Single changes in a nanobody modelled against a bacterial killer suppression protein

The starting design was a 112-residue nanobody (VHH) that sat against its target, a bacterial killer suppression protein, mainly through CDR2. Every structure and effect described here came from computational prediction, and none was measured. Residues are numbered sequentially along each chain, without an antibody numbering scheme.

Target sequence: MDIVFKSRKLEKLFLEEKALVRKWGPEQAEKIKLRLTQLIAAENLETLRTLPQMRAHELSGNRAGEISLDIKHPYRLLVKPDYENPPRKDDGGLDWRKITKIKILGVVDTHG

Starting design: EVQLVESGGGLVQAGGSLRLSCVASGITISNDVMAWYRQPPGNERDWVATIWKGLTFYADSVKGRFTVSRDNAKNTLYLQMNSLEPEDTATYYCWDKNNKIWGQGTLVTVSS

The predicted pose of the binder on its target:
């Protein structure tokens, strides 16, 4: 898929190995890198369902329209469709087969 | 007139080293997601390595033995292959994700 970042600061953090390791340590950095390569290689969001370790799922409430991807516990990688009006199914959910562009929002601790 | 041209393939003995090059013309690759793939004889094309700005990614089978790099001044992608094994025998392809173009490939044969 085509990948962009929420900001240039986030992009520099993610795309510089030393910065990534310094921020989250080597084990978390490796998980984040694994998720980035999986996102690059995937044709669309639906491809992520074939990767059970990712546990890709849509968030609700204040984070509606965002998608959570597992990295090293307790952190998650957050992304969203990079569209003004993302493709949706008839039931109103995101149409993952039609989503080929995503924005990286950051790393968050969803448990705290 | 956009082209990726691989070179540096050949016959090498197990434990040896080889450096592949991929020269781009008609485009600038410095900001692109660039990758190496390989196709073993009679098998599907497998991902090997990816470079995105200052971040590099490797398949588990080549991690620690192969290094992907880029020379922006020469508009060239490299794959340094060390500690080669017979299982590394394949045609190696350069891929530019942003422009969606493949090179023609260069054959690497690793003998015992």
């Amino acid at each position: 898929m085509d990948i962009v970042f929420k900001s240039r600061k986030l992009e520099k953090l993610f795309l510089e190995e030393k910065a990534l390791v310094r921020k989250w340590g080597p084990e978390q950095a490796e998980k984040i890198k694994l998720r980035l390569t999986q996102l690059i290689a995937a044709e669309n969001l639906e491809t992520l369902r074939t990767l059970p370790q990712m546990r890709a799922h849509e968030l609700s409430g204040n984070r509606a329209g965002e998608i959570s991807l597992d990295i090293k516990h307790p952190y998650r990688l957050l992304v969203k469709p990079d569209y003004e009006n993302p493709p949706r199914k008839d039931d109103g959910g995101l149409d993952w087969r039609k989503i080929t562009k995503i924005k990286i929002l950051g790393v968050v601790d969803t448990h705290g | 007139e956009v082209q990726l041209v691989e070179s540096g393939g050949g016959l090498v003995q197990a434990g040896g080293s080889l450096r592949l090059s991929c020269v781009a013309s008609g485009i600038t690759i410095s900001n692109d997601v660039m990758a190496w793939y390989r196709q073993p004889p009679g098998n599907e094309r497998d991902w090997v390595a990816t470079i995105w700005k200052g971040l590099t990614f490797y398949a588990d089978s080549v991690k620690g033995r192969f290094t992907v790099s880029r020379d922006n001044a020469k508009n060239t992608l490299y794959l340094q292959m060390n500690s080669l094994e017979p299982e590394d025998t394949a045609t190696y392809y350069c891929w530019d994700k942003n422009n969606k173009i493949w090179g023609q490939g260069t054959l690497v044969t690793v003998s015992s």

Binder Trp52 lay against a nonpolar patch formed by target strand residues Ile3 and Phe5 and helix residues Leu15 and Ile40. The next five binder residues, Lys53 to Phe57, followed the target's helical surface past Glu11, Leu15, Glu17, Lys33, Leu36 and Thr37. Binder Val33 in CDR1 touched target Ile40, and binder Lys97 in CDR3 reached the target's N-terminus. Each mutant carried one change to the working design, meaning the best design up to that point.

Mutant 1. The change p.Phe57His replaced a CDR2 ring that rested against target helix residues Lys33, Leu36 and Thr37. The predicted association was favored over that of the starting design. His57 touched target Lys33 and Leu34 and formed a hydrogen bond with Thr37, while binder framework residue Lys63 gained a salt bridge to target Glu30. Histidine probably suited this partly polar surface because it kept a flat ring and added a partner for the threonine hydroxyl. This mutant became the working design.

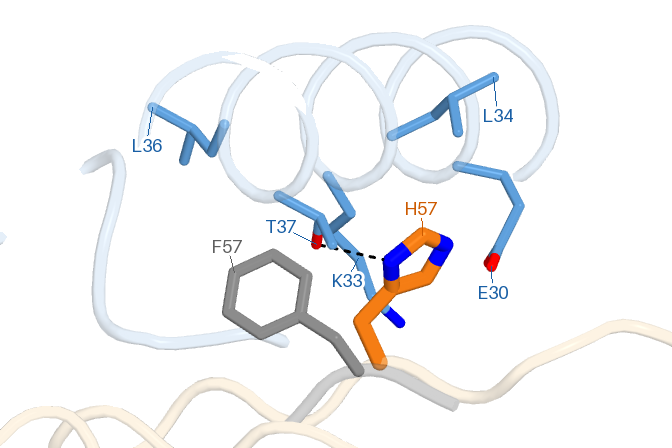
Close-up of p.Phe57His, with the old side chain in gray, the new one in orange, and target Glu30, Lys33, Leu34, Leu36 and Thr37 in blue. Dashes in these pictures mark polar contacts in a single prediction; some don't hold up in repeat predictions, and the text doesn't count them.

Mutant 2. In CDR3, p.Lys97His altered a residue that hydrogen-bonded to the backbone of target Met1, formed a salt bridge with Asp2 and touched Ile40. The modelled interaction lost much of its strength against the working design. No reliable binding arrangement emerged. Histidine is shorter than lysine and mostly uncharged, but without a dependable structure the cause could not be established. Lys97 stayed for the next mutant.

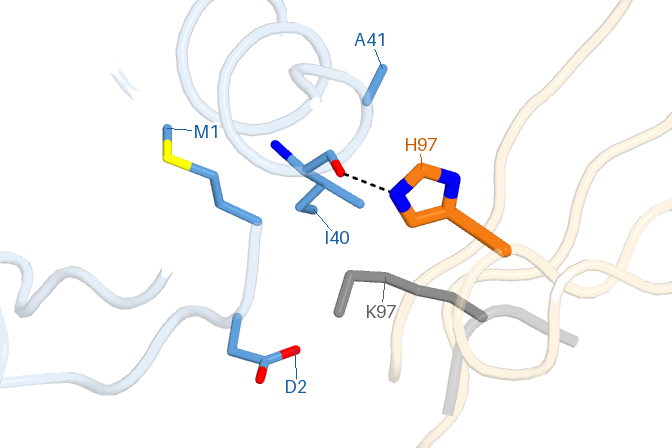
Close-up of p.Lys97His with target Met1, Asp2, Ile40 and Ala41.

Mutant 3. The change p.Leu55Pro involved a CDR2 residue that made a main-chain hydrogen bond with target Leu15 and side-chain contacts with Leu15, Glu17 and Lys33. Predicted affinity fell steeply, and the nanobody could not be placed with confidence. Proline lacks leucine's reach, has no amide hydrogen and restricts the backbone, any of which might have disturbed this closely fitted loop. The change was dropped.

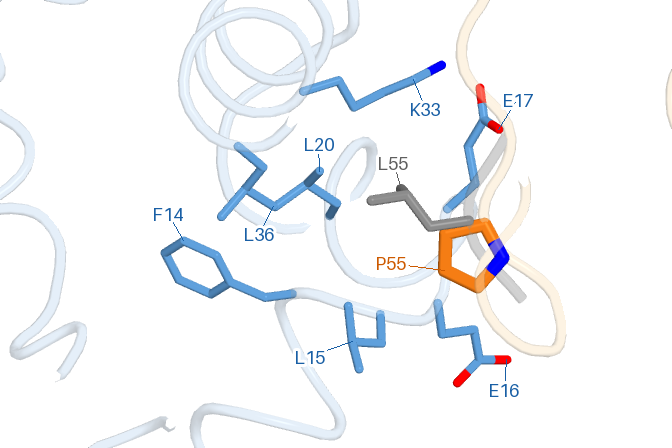
Close-up of p.Leu55Pro, laid onto the earlier design's pose, with target Phe14, Leu15, Glu16, Glu17, Leu20, Lys33 and Leu36.

Mutant 4. With p.His57Arg, arginine replaced the CDR2 ring that touched target Lys33 and Leu34 and hydrogen-bonded to Thr37. The predicted outcome was a large loss of affinity. The complex had no well-defined geometry. A long, flexible, positive side chain was probably a poor substitute for a compact ring, especially beside the positive charge of target Lys33. His57 was kept.

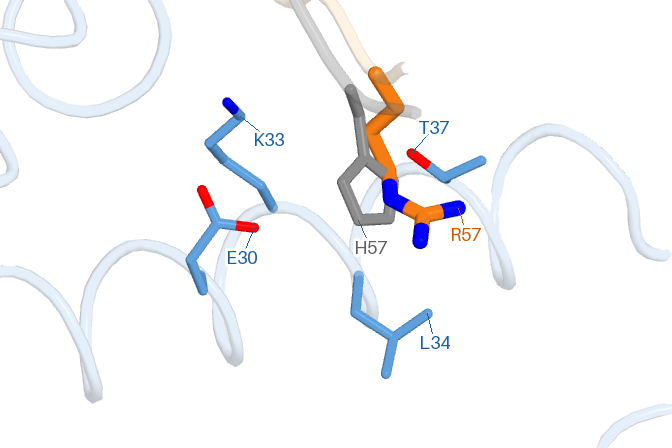
Close-up of p.His57Arg with target Glu30, Lys33, Leu34 and Thr37.

Mutant 5. The change p.Trp52Phe put a single ring in place of the CDR2 indole that covered target Ile3, Phe5, Leu15 and Ile40. The computed affinity went sharply down, and no trustworthy placement was found. Although still aromatic and hydrophobic, phenylalanine may have been too small to span a patch built from both strand and helix residues. Trp52 remained.

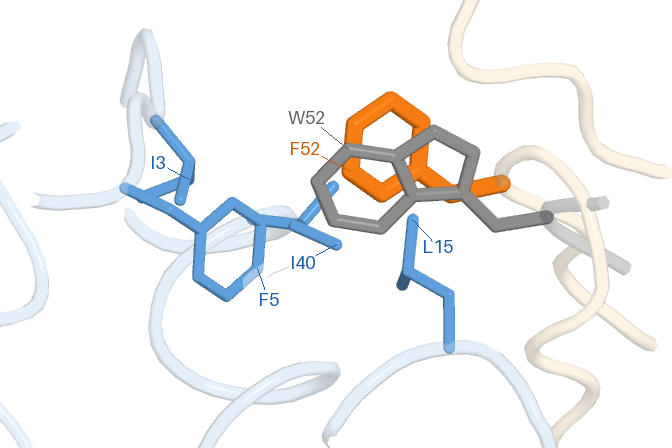
Close-up of p.Trp52Phe with target Ile3, Phe5, Leu15 and Ile40.

Mutant 6. In p.Leu55Asn, a polar amide replaced the CDR2 leucine lying among target Leu15, Glu17 and Lys33. The change was predicted to be strongly detrimental. The binder's position on the target became uncertain. Asparagine branches at the same carbon as leucine, but it would be less suited to lying against Leu15 and the hydrocarbon portions of the two charged side chains. It was not carried forward.

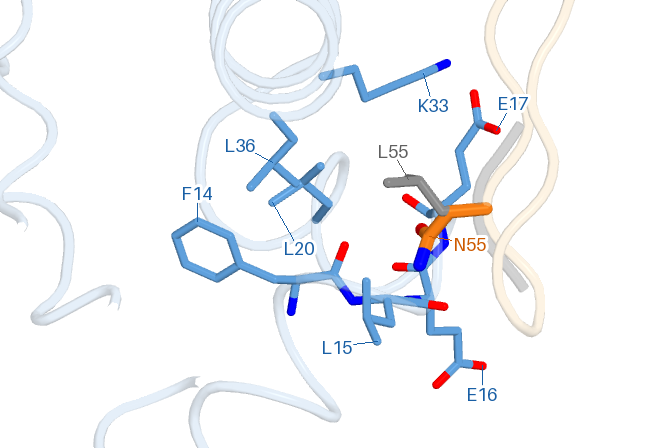
Close-up of p.Leu55Asn, laid onto the earlier design's pose, with target Phe14, Leu15, Glu16, Glu17, Leu20, Lys33 and Leu36.

Mutant 7. The change p.Leu55Ile exchanged the same leucine, with its contacts to target Leu15, Glu17 and Lys33, for its isomer. The modelled association was heavily disfavored relative to the working design, and no convincing complex formed. Isoleucine preserves size and hydrophobicity but branches closer to the backbone. Together with the proline and asparagine results, this suggested that the site needed leucine's particular shape as well as its nonpolar character. Leu55 was retained.

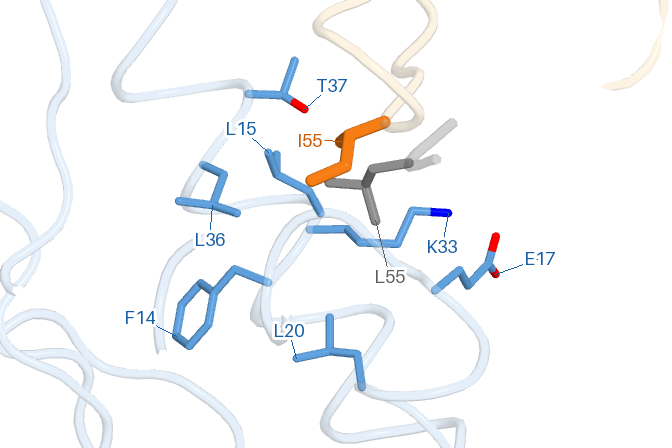
Close-up of p.Leu55Ile with target Phe14, Leu15, Glu17, Leu20, Lys33, Leu36 and Thr37.

Mutant 8. At the base of CDR3, p.Trp95Leu replaced a tryptophan that only grazed target Ile40. The interaction was predicted to lose a great deal of strength. No dependable pose was obtained. So slight a target contact did not explain the result, though the large ring may have supported the nanobody's own binding surface. The change was discarded.

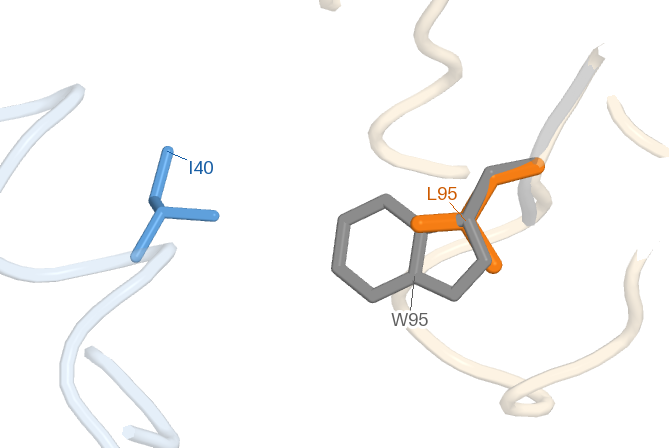
Close-up of p.Trp95Leu, laid onto the earlier design's pose, with target Ile40.

Mutant 9. The change p.Lys53Thr altered a CDR2 residue that formed a salt bridge with target Glu11 and lay along Leu15. Expected affinity fell far below that of the working design, and the docking arrangement was unresolved. Short, neutral threonine probably could supply neither the charge that paired with Glu11 nor the long hydrocarbon stem that covered Leu15. Lys53 was kept.

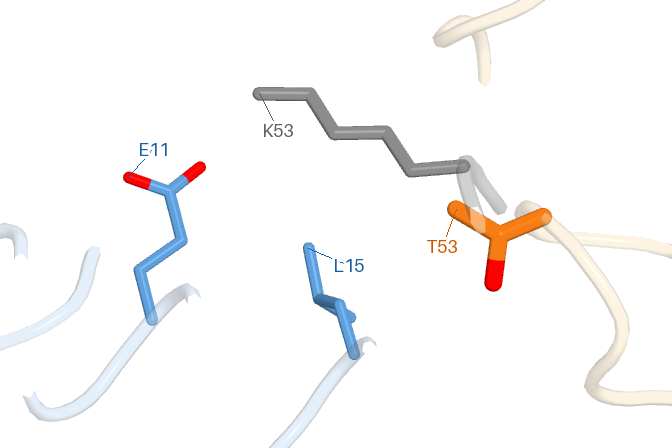
Close-up of p.Lys53Thr with target Glu11 and Leu15.

Mutant 10. With p.Thr56Ala, the side chain was trimmed at a CDR2 position whose backbone hydrogen-bonded to target Lys33. The prediction was a major loss of affinity. The mutant had no reliable placement. Alanine has the same backbone groups, so the known contact did not account for this; threonine's branch or hydroxyl may have helped to shape the loop. Thr56 stayed.

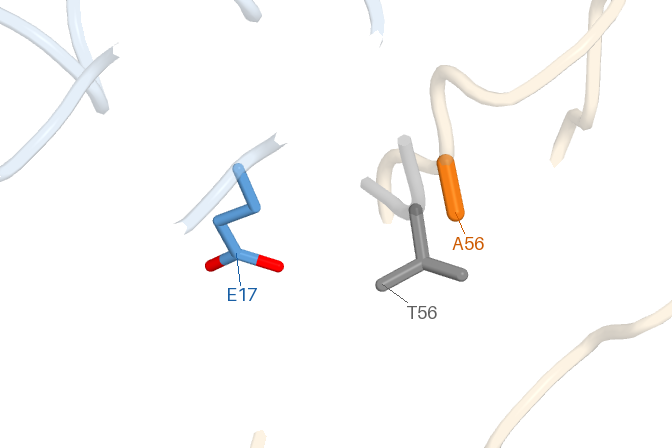
Close-up of p.Thr56Ala with target Glu17.

Mutant 11. The change p.Lys53Val put a small hydrophobic residue in place of the CDR2 lysine that paired with target Glu11 and touched Leu15. Computed affinity dropped sharply, with no credible bound structure. Valine and threonine are both short, branched and uncharged, so their shared result pointed to a need for length, positive charge or both. The working design was unchanged.

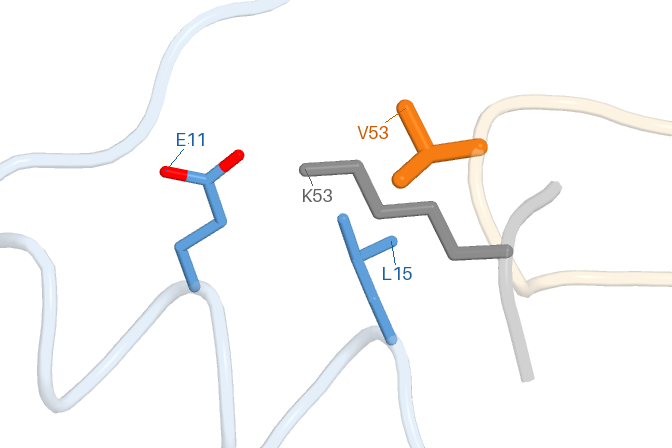
Close-up of p.Lys53Val with target Glu11 and Leu15.

Mutant 12. In CDR1, p.Val33Ile added one carbon to a side chain that touched target helix residue Ile40. The change was predicted to be beneficial. Ile33 contacted the same target residue and gained no new partner. The extra carbon probably filled the space beside Ile40 more completely while preserving valine's branching. This mutant, carrying Ile33 and His57, became the working design.

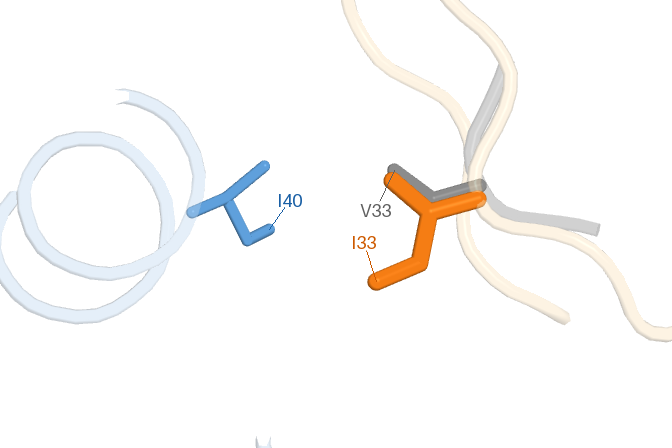
Close-up of p.Val33Ile with target Ile40.

Mutant 13. The change p.Lys97Tyr introduced a large aromatic residue where the CDR3 lysine engaged the target's Met1 backbone, Asp2 and Ile40. The predicted association was strongly disfavored relative to the working design. The nanobody adopted a different pose, in which Tyr97 hydrogen-bonded to the backbone of target Ile3 and touched Ile3, Leu15 and Ile40. Those residues belonged to the patch that binder Trp52 had covered, suggesting that the bulky ring displaced the earlier arrangement instead of adding to it. The change was not kept.

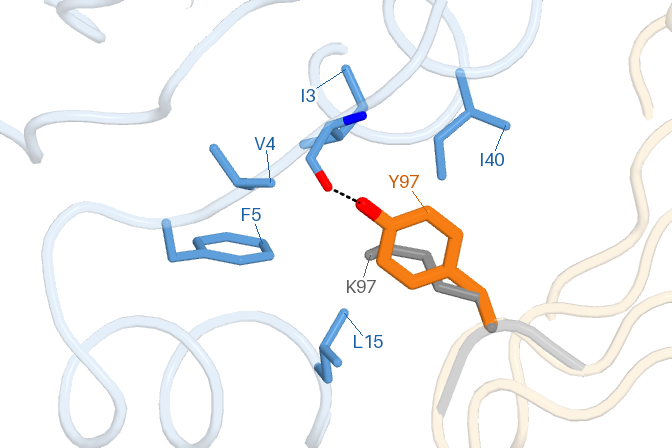
Close-up of p.Lys97Tyr, with the old binder laid onto the new pose, showing target Ile3, Val4, Phe5, Leu15 and Ile40.

Mutant 14. In p.Thr28Asn, one small polar residue replaced another at a CDR1 position with no persistent target contact. The modelled interaction kept about the strength of the working design. Asn28 also made no lasting contact, which probably explained the indifference. Thr28 was left in place.

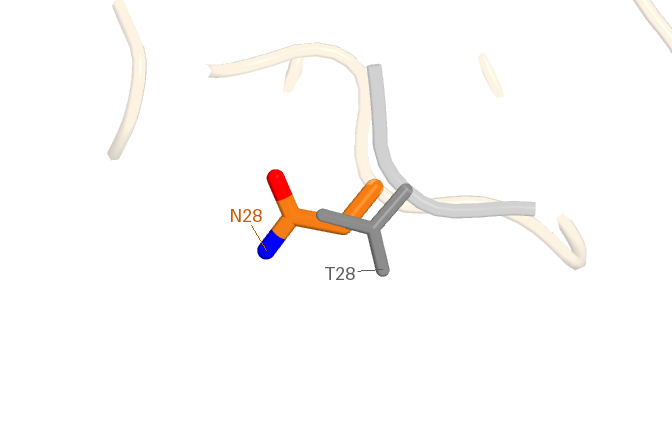
Close-up of p.Thr28Asn, with no target residue near enough to be drawn.

Mutant 15. The change p.Thr50Gln lengthened a CDR2 side chain that just brushed target Ile40. Predicted affinity fell substantially, and the pose could not be established. The faint original contact offered little explanation, although a longer polar side chain might have crowded the nonpolar surface around Ile40. Thr50 was retained.

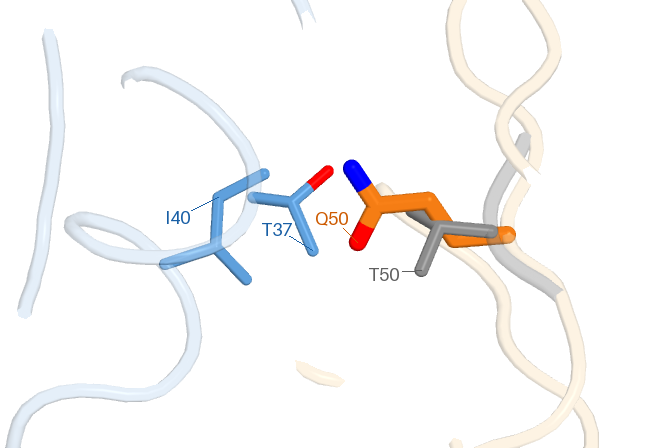
Close-up of p.Thr50Gln, laid onto the earlier design's pose, with target Thr37 and Ile40.

Mutant 16. The change p.Lys97His was made again, now in the design containing Ile33, where the CDR3 lysine contacted the target's Met1 backbone, Asp2 and Ile40. The predicted outcome was a gain of affinity. His97 preserved the Met1 hydrogen bond and the Ile40 contact, and binder Lys100 took over the salt bridge to Asp2. The compact ring thus appeared to fit while a nearby residue supplied the charge. This mutant differed from mutant 2 only by Ile33, which also touched target Ile40 and may have steadied the region, though the contacts did not fully explain the reversal. It became the working design.

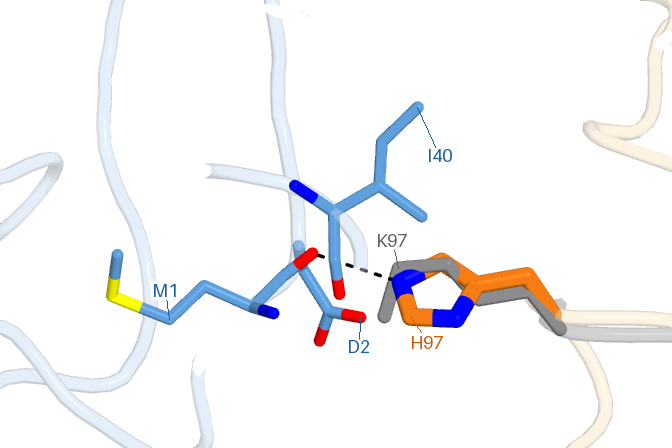
Close-up of p.Lys97His with target Met1, Asp2 and Ile40.

Mutant 17. With p.Gly54Ser, a side chain was added at a CDR2 position that made main-chain hydrogen bonds with target Leu15 and Glu17. Computed affinity went down. Ser54 kept the backbone bond to Leu15 and added a side-chain bond to that residue's backbone, but the bond to Glu17 disappeared. Glycine's small size and flexibility probably let the loop meet both partners. Gly54 was kept.

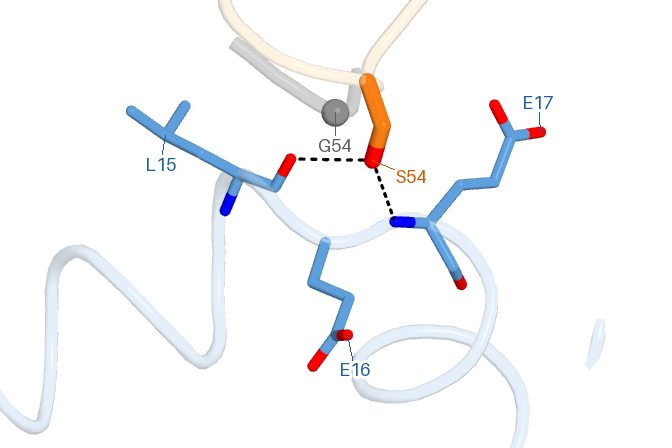
Close-up of p.Gly54Ser with target Leu15, Glu16 and Glu17.

Mutant 18. The change p.Trp52Tyr placed a phenol ring at the CDR2 position covering target Ile3, Phe5, Leu15 and Ile40. It was predicted to be severely detrimental, and no secure binding mode was found. Like phenylalanine, tyrosine probably lacked the breadth of the indole, and it also brought a hydroxyl to a nonpolar patch. Trp52 stayed.

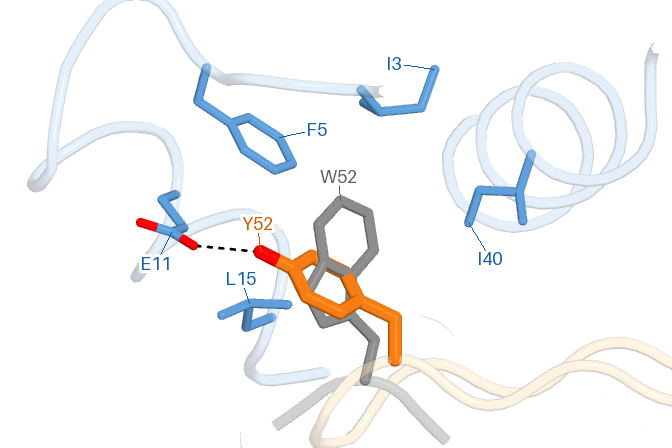
Close-up of p.Trp52Tyr with target Ile3, Phe5, Glu11, Leu15 and Ile40.

Mutant 19. In p.His57Thr, a small hydroxyl-bearing residue replaced the CDR2 ring that touched target Lys33, Leu34 and Thr37 and hydrogen-bonded to Thr37. The predicted association was disfavored relative to the working design. Thr57 touched only Lys33, apparently being too short to reach the other two. Among the four residues seen here, histidine alone combined a flat ring with hydrogen bonding, and it was retained.

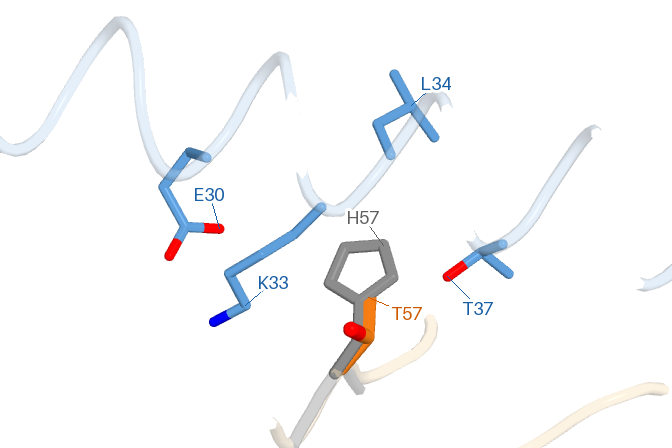
Close-up of p.His57Thr with target Glu30, Lys33, Leu34 and Thr37.

The best design overall was mutant 16, which carried p.Val33Ile, p.Phe57His and p.Lys97His. It was predicted to bind far better than the starting design, and its interface was modelled with confidence.

Final design: EVQLVESGGGLVQAGGSLRLSCVASGITISNDIMAWYRQPPGNERDWVATIWKGLTHYADSVKGRFTVSRDNAKNTLYLQMNSLEPEDTATYYCWDHNNKIWGQGTLVTVSS

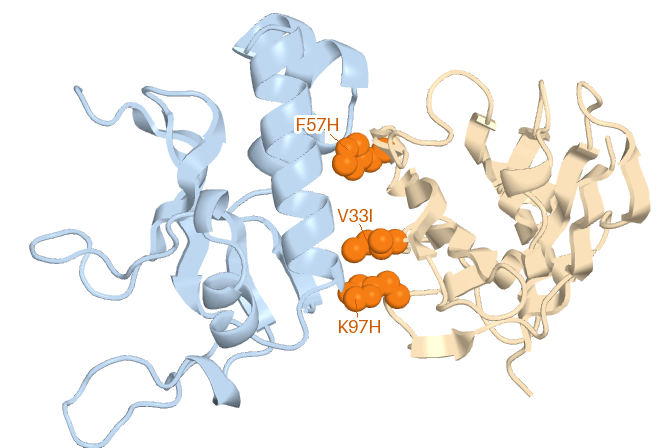
The whole final complex, with the target in pale blue, the binder in pale orange, and the side chains that differ from the start as orange spheres.

For this target, the predictions favored a closely fitted CDR2. Binder position 52 called for tryptophan over the patch of target Ile3, Phe5, Leu15 and Ile40, and position 53 for a long, positive lysine reaching Glu11. Glycine at 54 and leucine at 55 held the loop against target Leu15 and Glu17, with threonine preferred at 56. Position 57 did best with histidine, a compact ring able to hydrogen-bond to target Thr37. Around this core, the predictions favored isoleucine at binder position 33 against target Ile40 and, with that isoleucine present, histidine at 97 beside the target's N-terminus. Binder Lys63 and Lys100 paired with target Glu30 and Asp2, and framework Trp47 touched target Thr37, although none of these three binder residues was varied.

The predictions argued against single aromatic rings at binder position 52, short neutral residues at 53, serine at 54, and even the conservative isoleucine at 55. They also disfavored alanine at 56, arginine or threonine at 57, and tyrosine at 97. Thr50 and Trp95 were best left in place despite their faint target contacts.